Reshaping a nanobody against a Bacteroidales peptidase-family protein

A methionine projects from a helix of the target, beside neighbouring strands, and meets a phenylalanine of the starting nanobody. The target is a peptidase S24/S26A/S26B/S26C domain-containing protein from unclassified Bacteroidales, possibly just one domain of it. Every structure here, and every gain, loss or tie, is a computational estimate rather than a measurement.

Target: MDKIEVANDILLGSISEMLAEGREVKMTPKGSSMHPFIRGDVDIVTLARKDCIGTGDIVLARIGKRYVMHRIIRIDGDDVTLMGDGNTKGVEKCTTADICGTVISITTPSGKSRTPGKGRLWRALKPIRRYLLAIYRKIII

Starting nanobody: QVQLVETGGGLVQPGGSLRLSCTASGFIFSMYPMTWYRQAPGKQRELVAVIFTDDGGTNYTDSVRGRFTISRDNTKNMVYLQMNSLKPEDTAVYYCNVQIGGSWGQGTQVTVSS

Numbering runs sequentially along each chain, without an antibody scheme. Changes are always to the nanobody, and each candidate is built on and compared with the running best, initially the starting design.

1. Problem: CDR1's Pro33 grazes target Lys26 and Met27. CDR3's Gln99 hydrogen-bonds to target Asp41 and the Thr28 and Pro29 backbone, and lies against Thr28 and Lys30. Is Pro33Asp/Gln99Asn a weaker or stronger predicted partner? Solution: Far weaker, it appears, with no reliable pose. The shorter asparagine may fall short of those bonds, but either change could be responsible.

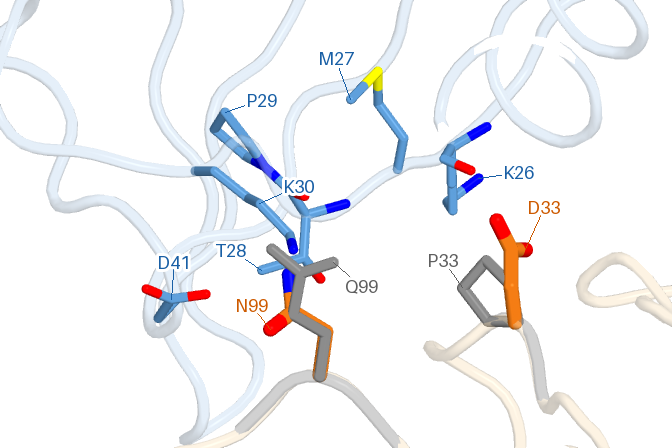
Pro33Asp/Gln99Asn laid onto the earlier pose near target Lys26, Thr28 and Asp41, with old side chains gray, new ones orange and target residues blue. Here and below, any dashes link polar atoms that lie close in one sampled model; the discussion ignores those that don't recur across predictions.

2. Problem: In CDR2, Asp54 makes a backbone hydrogen bond with target Arg23. Does Asp54Arg improve or worsen predicted binding? Solution: It worsens it greatly, and no convincing complex emerges. A long, positive side chain is probably unwelcome near the target's Arg23 and Lys26.

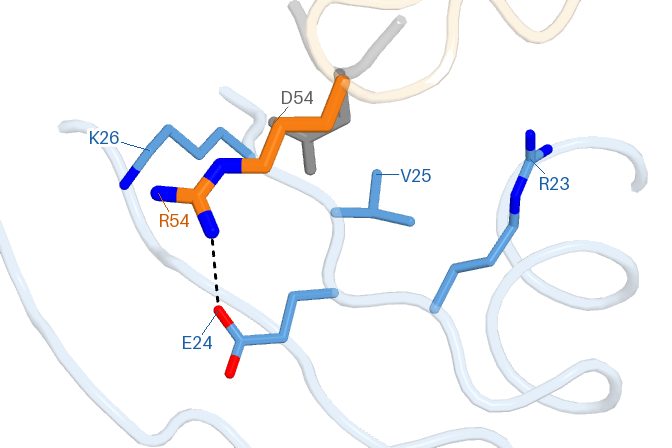
Asp54Arg with target Arg23, Glu24, Val25 and Lys26.

3. Problem: CDR1's Ile28 brushes target Pro109, Ser110 and Gly111, while Gln99 bonds to Thr28, Pro29 and Asp41. Is predicted binding diminished by Ile28Val/Gln99Trp? Solution: Yes, sharply, and the pose is uncertain. Tryptophan cannot reproduce glutamine's bonding pattern, which may matter, though neither change is tested alone.

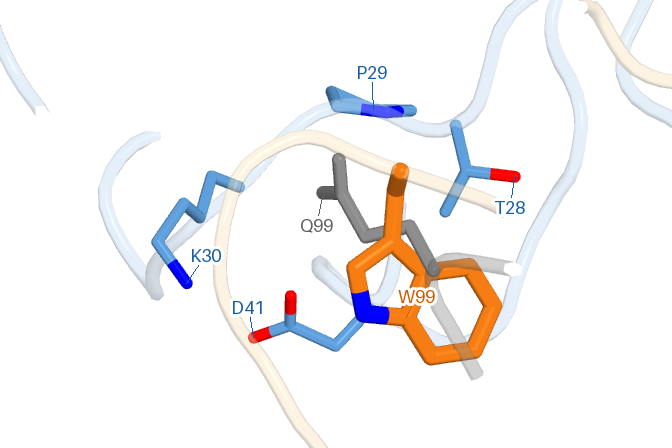
Gln99Trp with target Thr28, Pro29, Lys30 and Asp41.

4. Problem: CDR3's Ile100 only skims target Asp41. Is Ile100Arg expected to make a weaker or stronger partner? Solution: Stronger, and it becomes the running best. Arginine lightly touches target Thr28, Asp41 and Pro109. Attraction to the acidic Asp41 is plausible, although these contacts are faint.

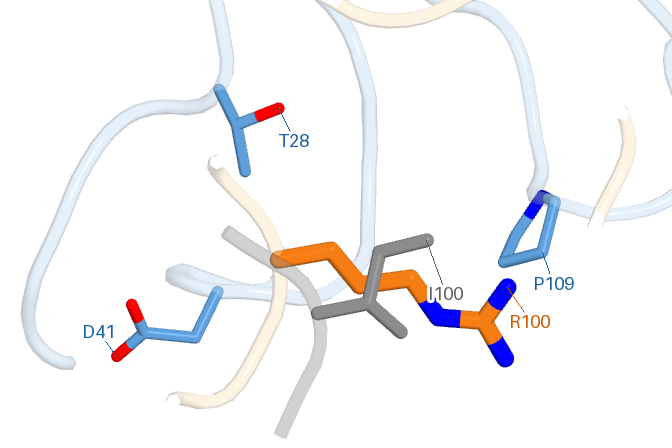
Ile100Arg with target Thr28, Asp41 and Pro109.

5. Problem: CDR2's Gly57 has only glancing contact with target Met18 and Arg23. Does Gly57Tyr improve or worsen modelled binding? Solution: It improves it, and the change is kept. Tyrosine rests on target Ser14 and Met18 and hydrogen-bonds to Glu17. Covering helix surface that glycine leaves bare probably outweighs the packing lost between nanobody Asp55 and target Arg23.

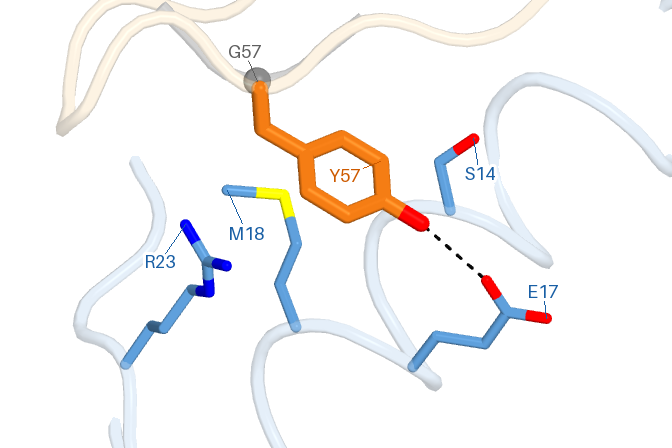
Gly57Tyr with target Ser14, Glu17, Met18 and Arg23.

6. Problem: CDR1's Tyr32 leans on target Ile44, and CDR2's Phe52 nestles among Leu11, Ser14, Ile15, Met18 and Val25. Is computed binding diminished by Tyr32Phe/Phe52Tyr? Solution: Yes, severely, leaving no dependable pose. Burying a hydroxyl in Phe52's greasy pocket could be costly, but removing the one on Tyr32 may also contribute.

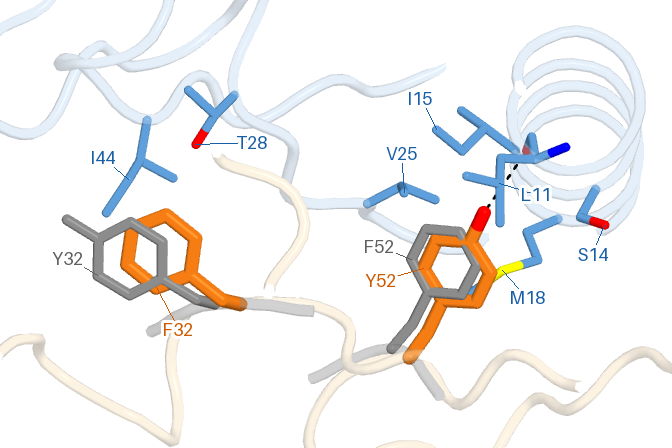
Tyr32Phe/Phe52Tyr with target Leu11, Ile15, Met18, Val25 and Ile44.

7. Problem: Tyr32 sits against target Ile44. Is the Tyr32Arg variant a weaker or stronger partner in the model? Solution: Much weaker. Arginine keeps that contact and hydrogen-bonds to target Thr28. Nanobody Met31 and Pro33 gain contact with target Lys26, while Ile28 and Met31 lose their hold on the target's Pro109–Gly111 loop. This rearrangement may be costly in the present sequence.

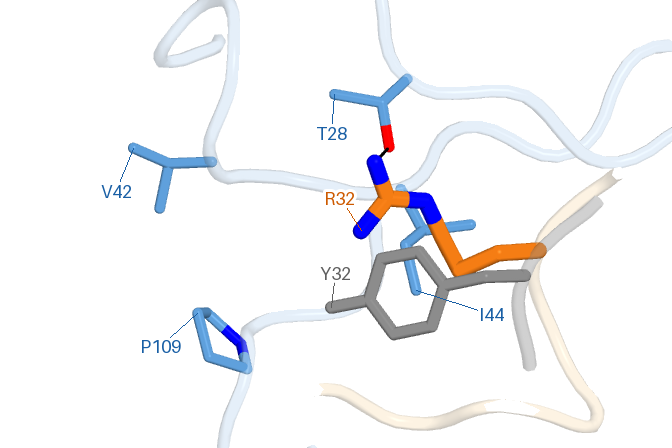
Tyr32Arg with target Thr28, Val42, Ile44 and Pro109.

8. Problem: CDR2's Asp55 forms a salt bridge with target Arg23. Does Asp55Gln help or hurt predicted binding? Solution: Neither; it looks neutral, so the running best stands. Glutamine hydrogen-bonds to Arg23 instead, suggesting that the charge is dispensable.

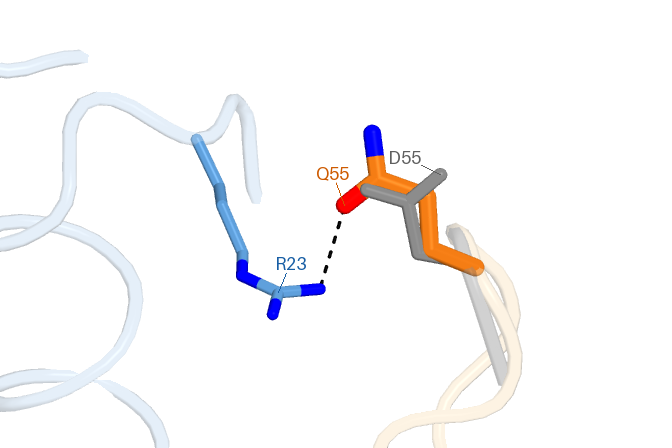
Asp55Gln with target Arg23.

9. Problem: Arg100 lightly touches target Thr28, Asp41 and Pro109. Is expected binding diminished by Arg100Gln? Solution: Yes, so arginine stays. Glutamine lies against target Lys30, while nanobody Gln99 loses its backbone bond to Thr28 and Met31 leaves Pro109. Since isoleucine also trails arginine, positive charge near Asp41 seems useful.

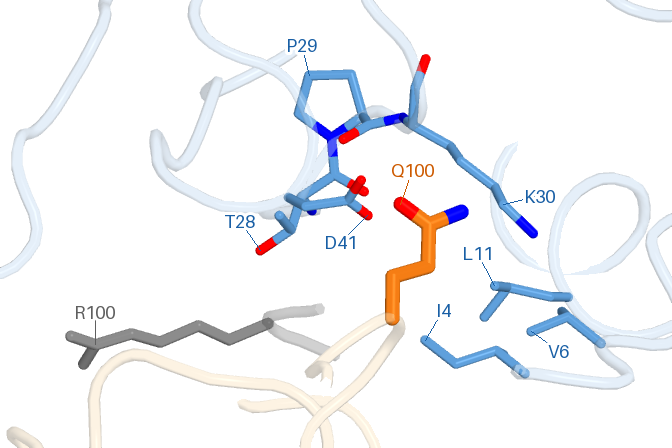
Arg100Gln, with the old binder laid onto the new pose, near target Thr28, Lys30 and Asp41.

10. Problem: Asp55 still pairs with target Arg23. Is Asp55Trp a weaker or stronger predicted partner? Solution: Apparently neither, and it is set aside. Tryptophan merely grazes Arg23, and framework Glu46 gains contact with target Lys3. Position 55 seems to have room for bulk without rewarding it.

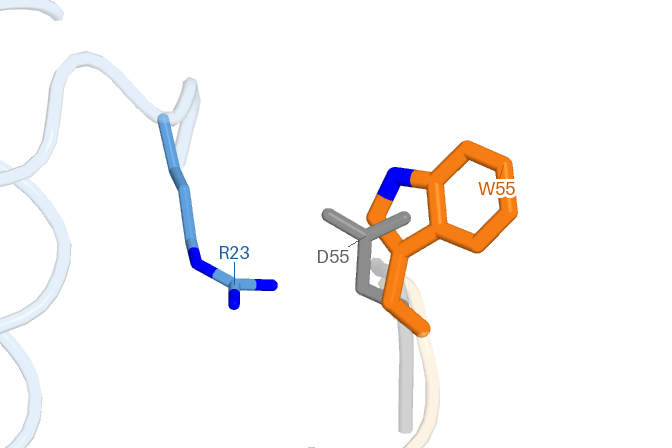
Asp55Trp with target Arg23.

11. Problem: CDR1's Thr35 has no consistent contact with the target. Does Thr35Ile improve or worsen computed binding? Solution: It improves it, giving a new running best. Isoleucine makes no consistent contact here either. Nanobody Arg100 settles against target Thr28 and Asp41, while Gln99 loses a backbone bond to Thr28. The benefit may be indirect; the contacts leave it unexplained.

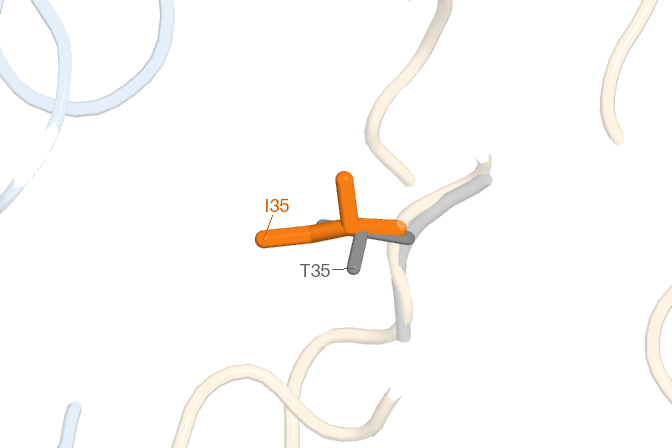
Thr35Ile, with no target residue near enough to draw.

12. Problem: Ile28 now rests on target Ser110. Is predicted binding diminished by Ile28Ser? Solution: Yes, and isoleucine remains. Serine only brushes target Pro109, while nanobody Met31 loses its packing with Gly111 and Arg100 with Asp41. The larger, nonpolar side chain may help seat CDR1.

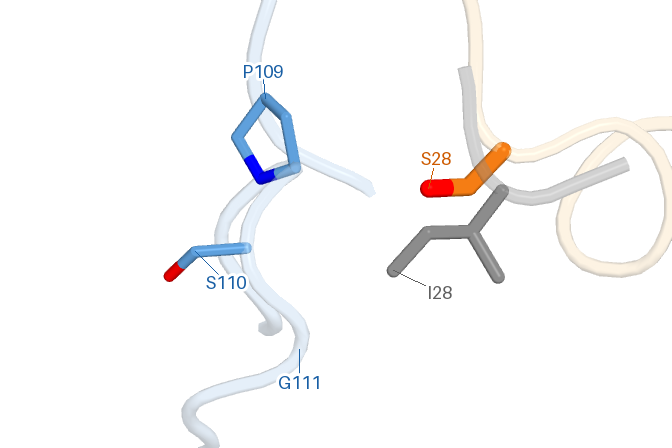
Ile28Ser with target Pro109, Ser110 and Gly111.

13. Problem: Tyr32 contacts target Ile44, while CDR3's Gly102 has no lasting partner. Is Tyr32Arg/Gly102Asn a weaker or stronger modelled partner? Solution: Stronger, and both changes carry forward. Arg32 touches target Ile44 and hydrogen-bonds to Thr28; Asn102 finds no lasting partner. Nanobody Met31 trades Ile44 and Pro109 for Lys26 and Thr107, Pro33 gains Lys26, and Ile28 leaves Ser110. Similar shifts accompany the loss in candidate 7, so contacts do not explain the reversal. Asn102, the newly present Ile35, or both may make the difference.

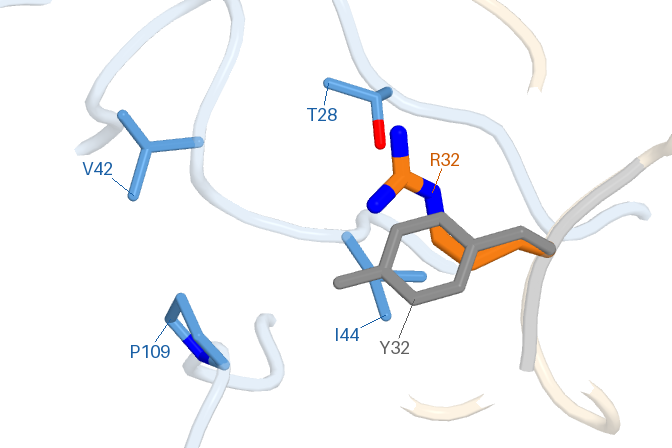
Tyr32Arg with target Thr28, Val42, Ile44 and Pro109.

14. Problem: In CDR2, Thr53 skims target Lys26, and Asn59 touches Ile10 and hydrogen-bonds to Ser14. Does Thr53Ser/Asn59Arg improve or worsen expected binding? Solution: It worsens it, so neither is kept. Ser53 still skims Lys26, and Arg59 forms a salt bridge with target Glu17. Despite some added packing elsewhere, nanobody Leu47 leaves Ile10 and Pro33 leaves Lys26 and Met27. The bridge may not repay the lost fit, though the changes cannot be separated.

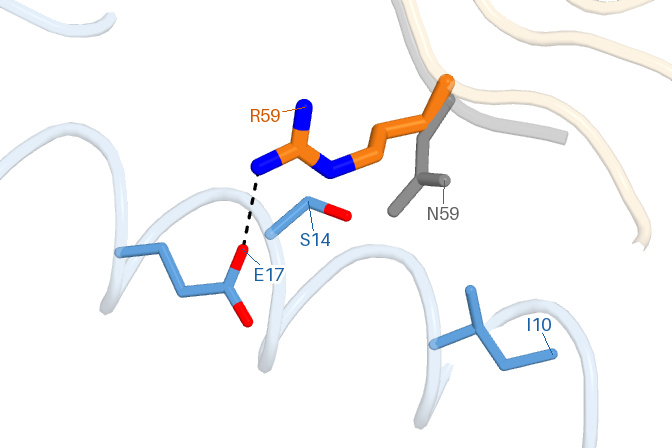
Asn59Arg with target Ile10, Ser14 and Glu17.

15. Problem: Asp55 retains its salt bridge to target Arg23. Is predicted binding diminished by Asp55Val? Solution: No, it is about the same, and the running best holds. Valine hardly reaches Arg23. As with glutamine and tryptophan, losing the bridge seems to cost little.

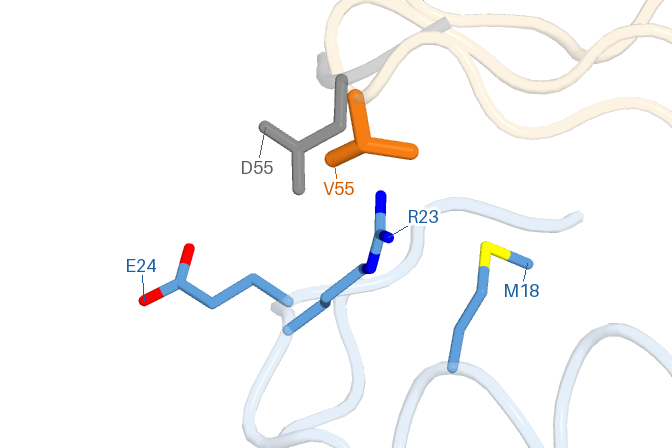
Asp55Val with target Met18, Arg23 and Glu24.

16. Problem: Asp54 now forms a salt bridge with target Lys26 but sits near the like-charged Glu24. Is Asp54Pro a weaker or stronger computed partner? Solution: Apparently neither, so aspartate stays. Proline has no persistent target contact. Losing an attraction and a repulsion together may roughly balance out.

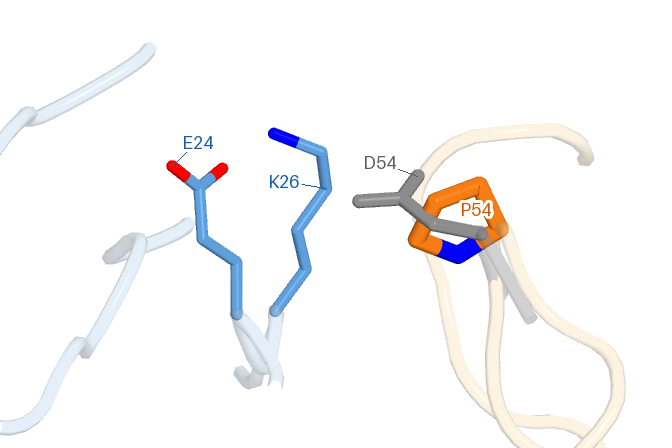
Asp54Pro with target Glu24 and Lys26.

The overall best is candidate 13, carrying Tyr32Arg/Thr35Ile/Gly57Tyr/Ile100Arg/Gly102Asn. It is predicted to bind far better than the start, with a confidently modelled interface.

Final nanobody: QVQLVETGGGLVQPGGSLRLSCTASGFIFSMRPMIWYRQAPGKQRELVAVIFTDDGYTNYTDSVRGRFTISRDNTKNMVYLQMNSLKPEDTAVYYCNVQRGNSWGQGTQVTVSS

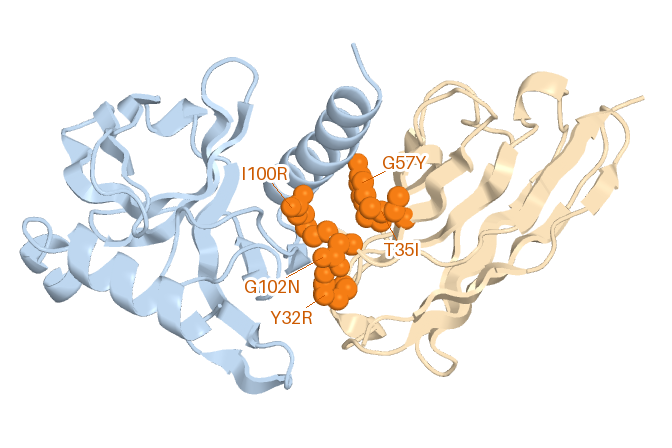
The final complex, with the target pale blue, the nanobody pale orange and side chains differing from the start as orange spheres.

The predictions favor nonpolar cover for the target's helix. In the final model, nanobody Phe52 meets Ile15, Met18 and nearby Val25, while Leu47, Val50 and now Ile35 meet Leu11. Polar groups border this patch, with Tyr57 bonding to target Glu17 and Asn59 to Ser14.

Around the target's Thr28 and Asp41, the predictions favor long polar side chains: Gln99 bonds to the Thr28 backbone, and Arg100 forms a salt bridge with Asp41. Arg32 is favored only in a design that also has Ile35 and Asn102. Position 55 tolerates varied side chains, and position 54 accepts proline. The models argue against arginine at 54, serine at 28 and glutamine at 100, and, less certainly because those changes come in pairs, against replacing Phe52, Asn59 or Gln99.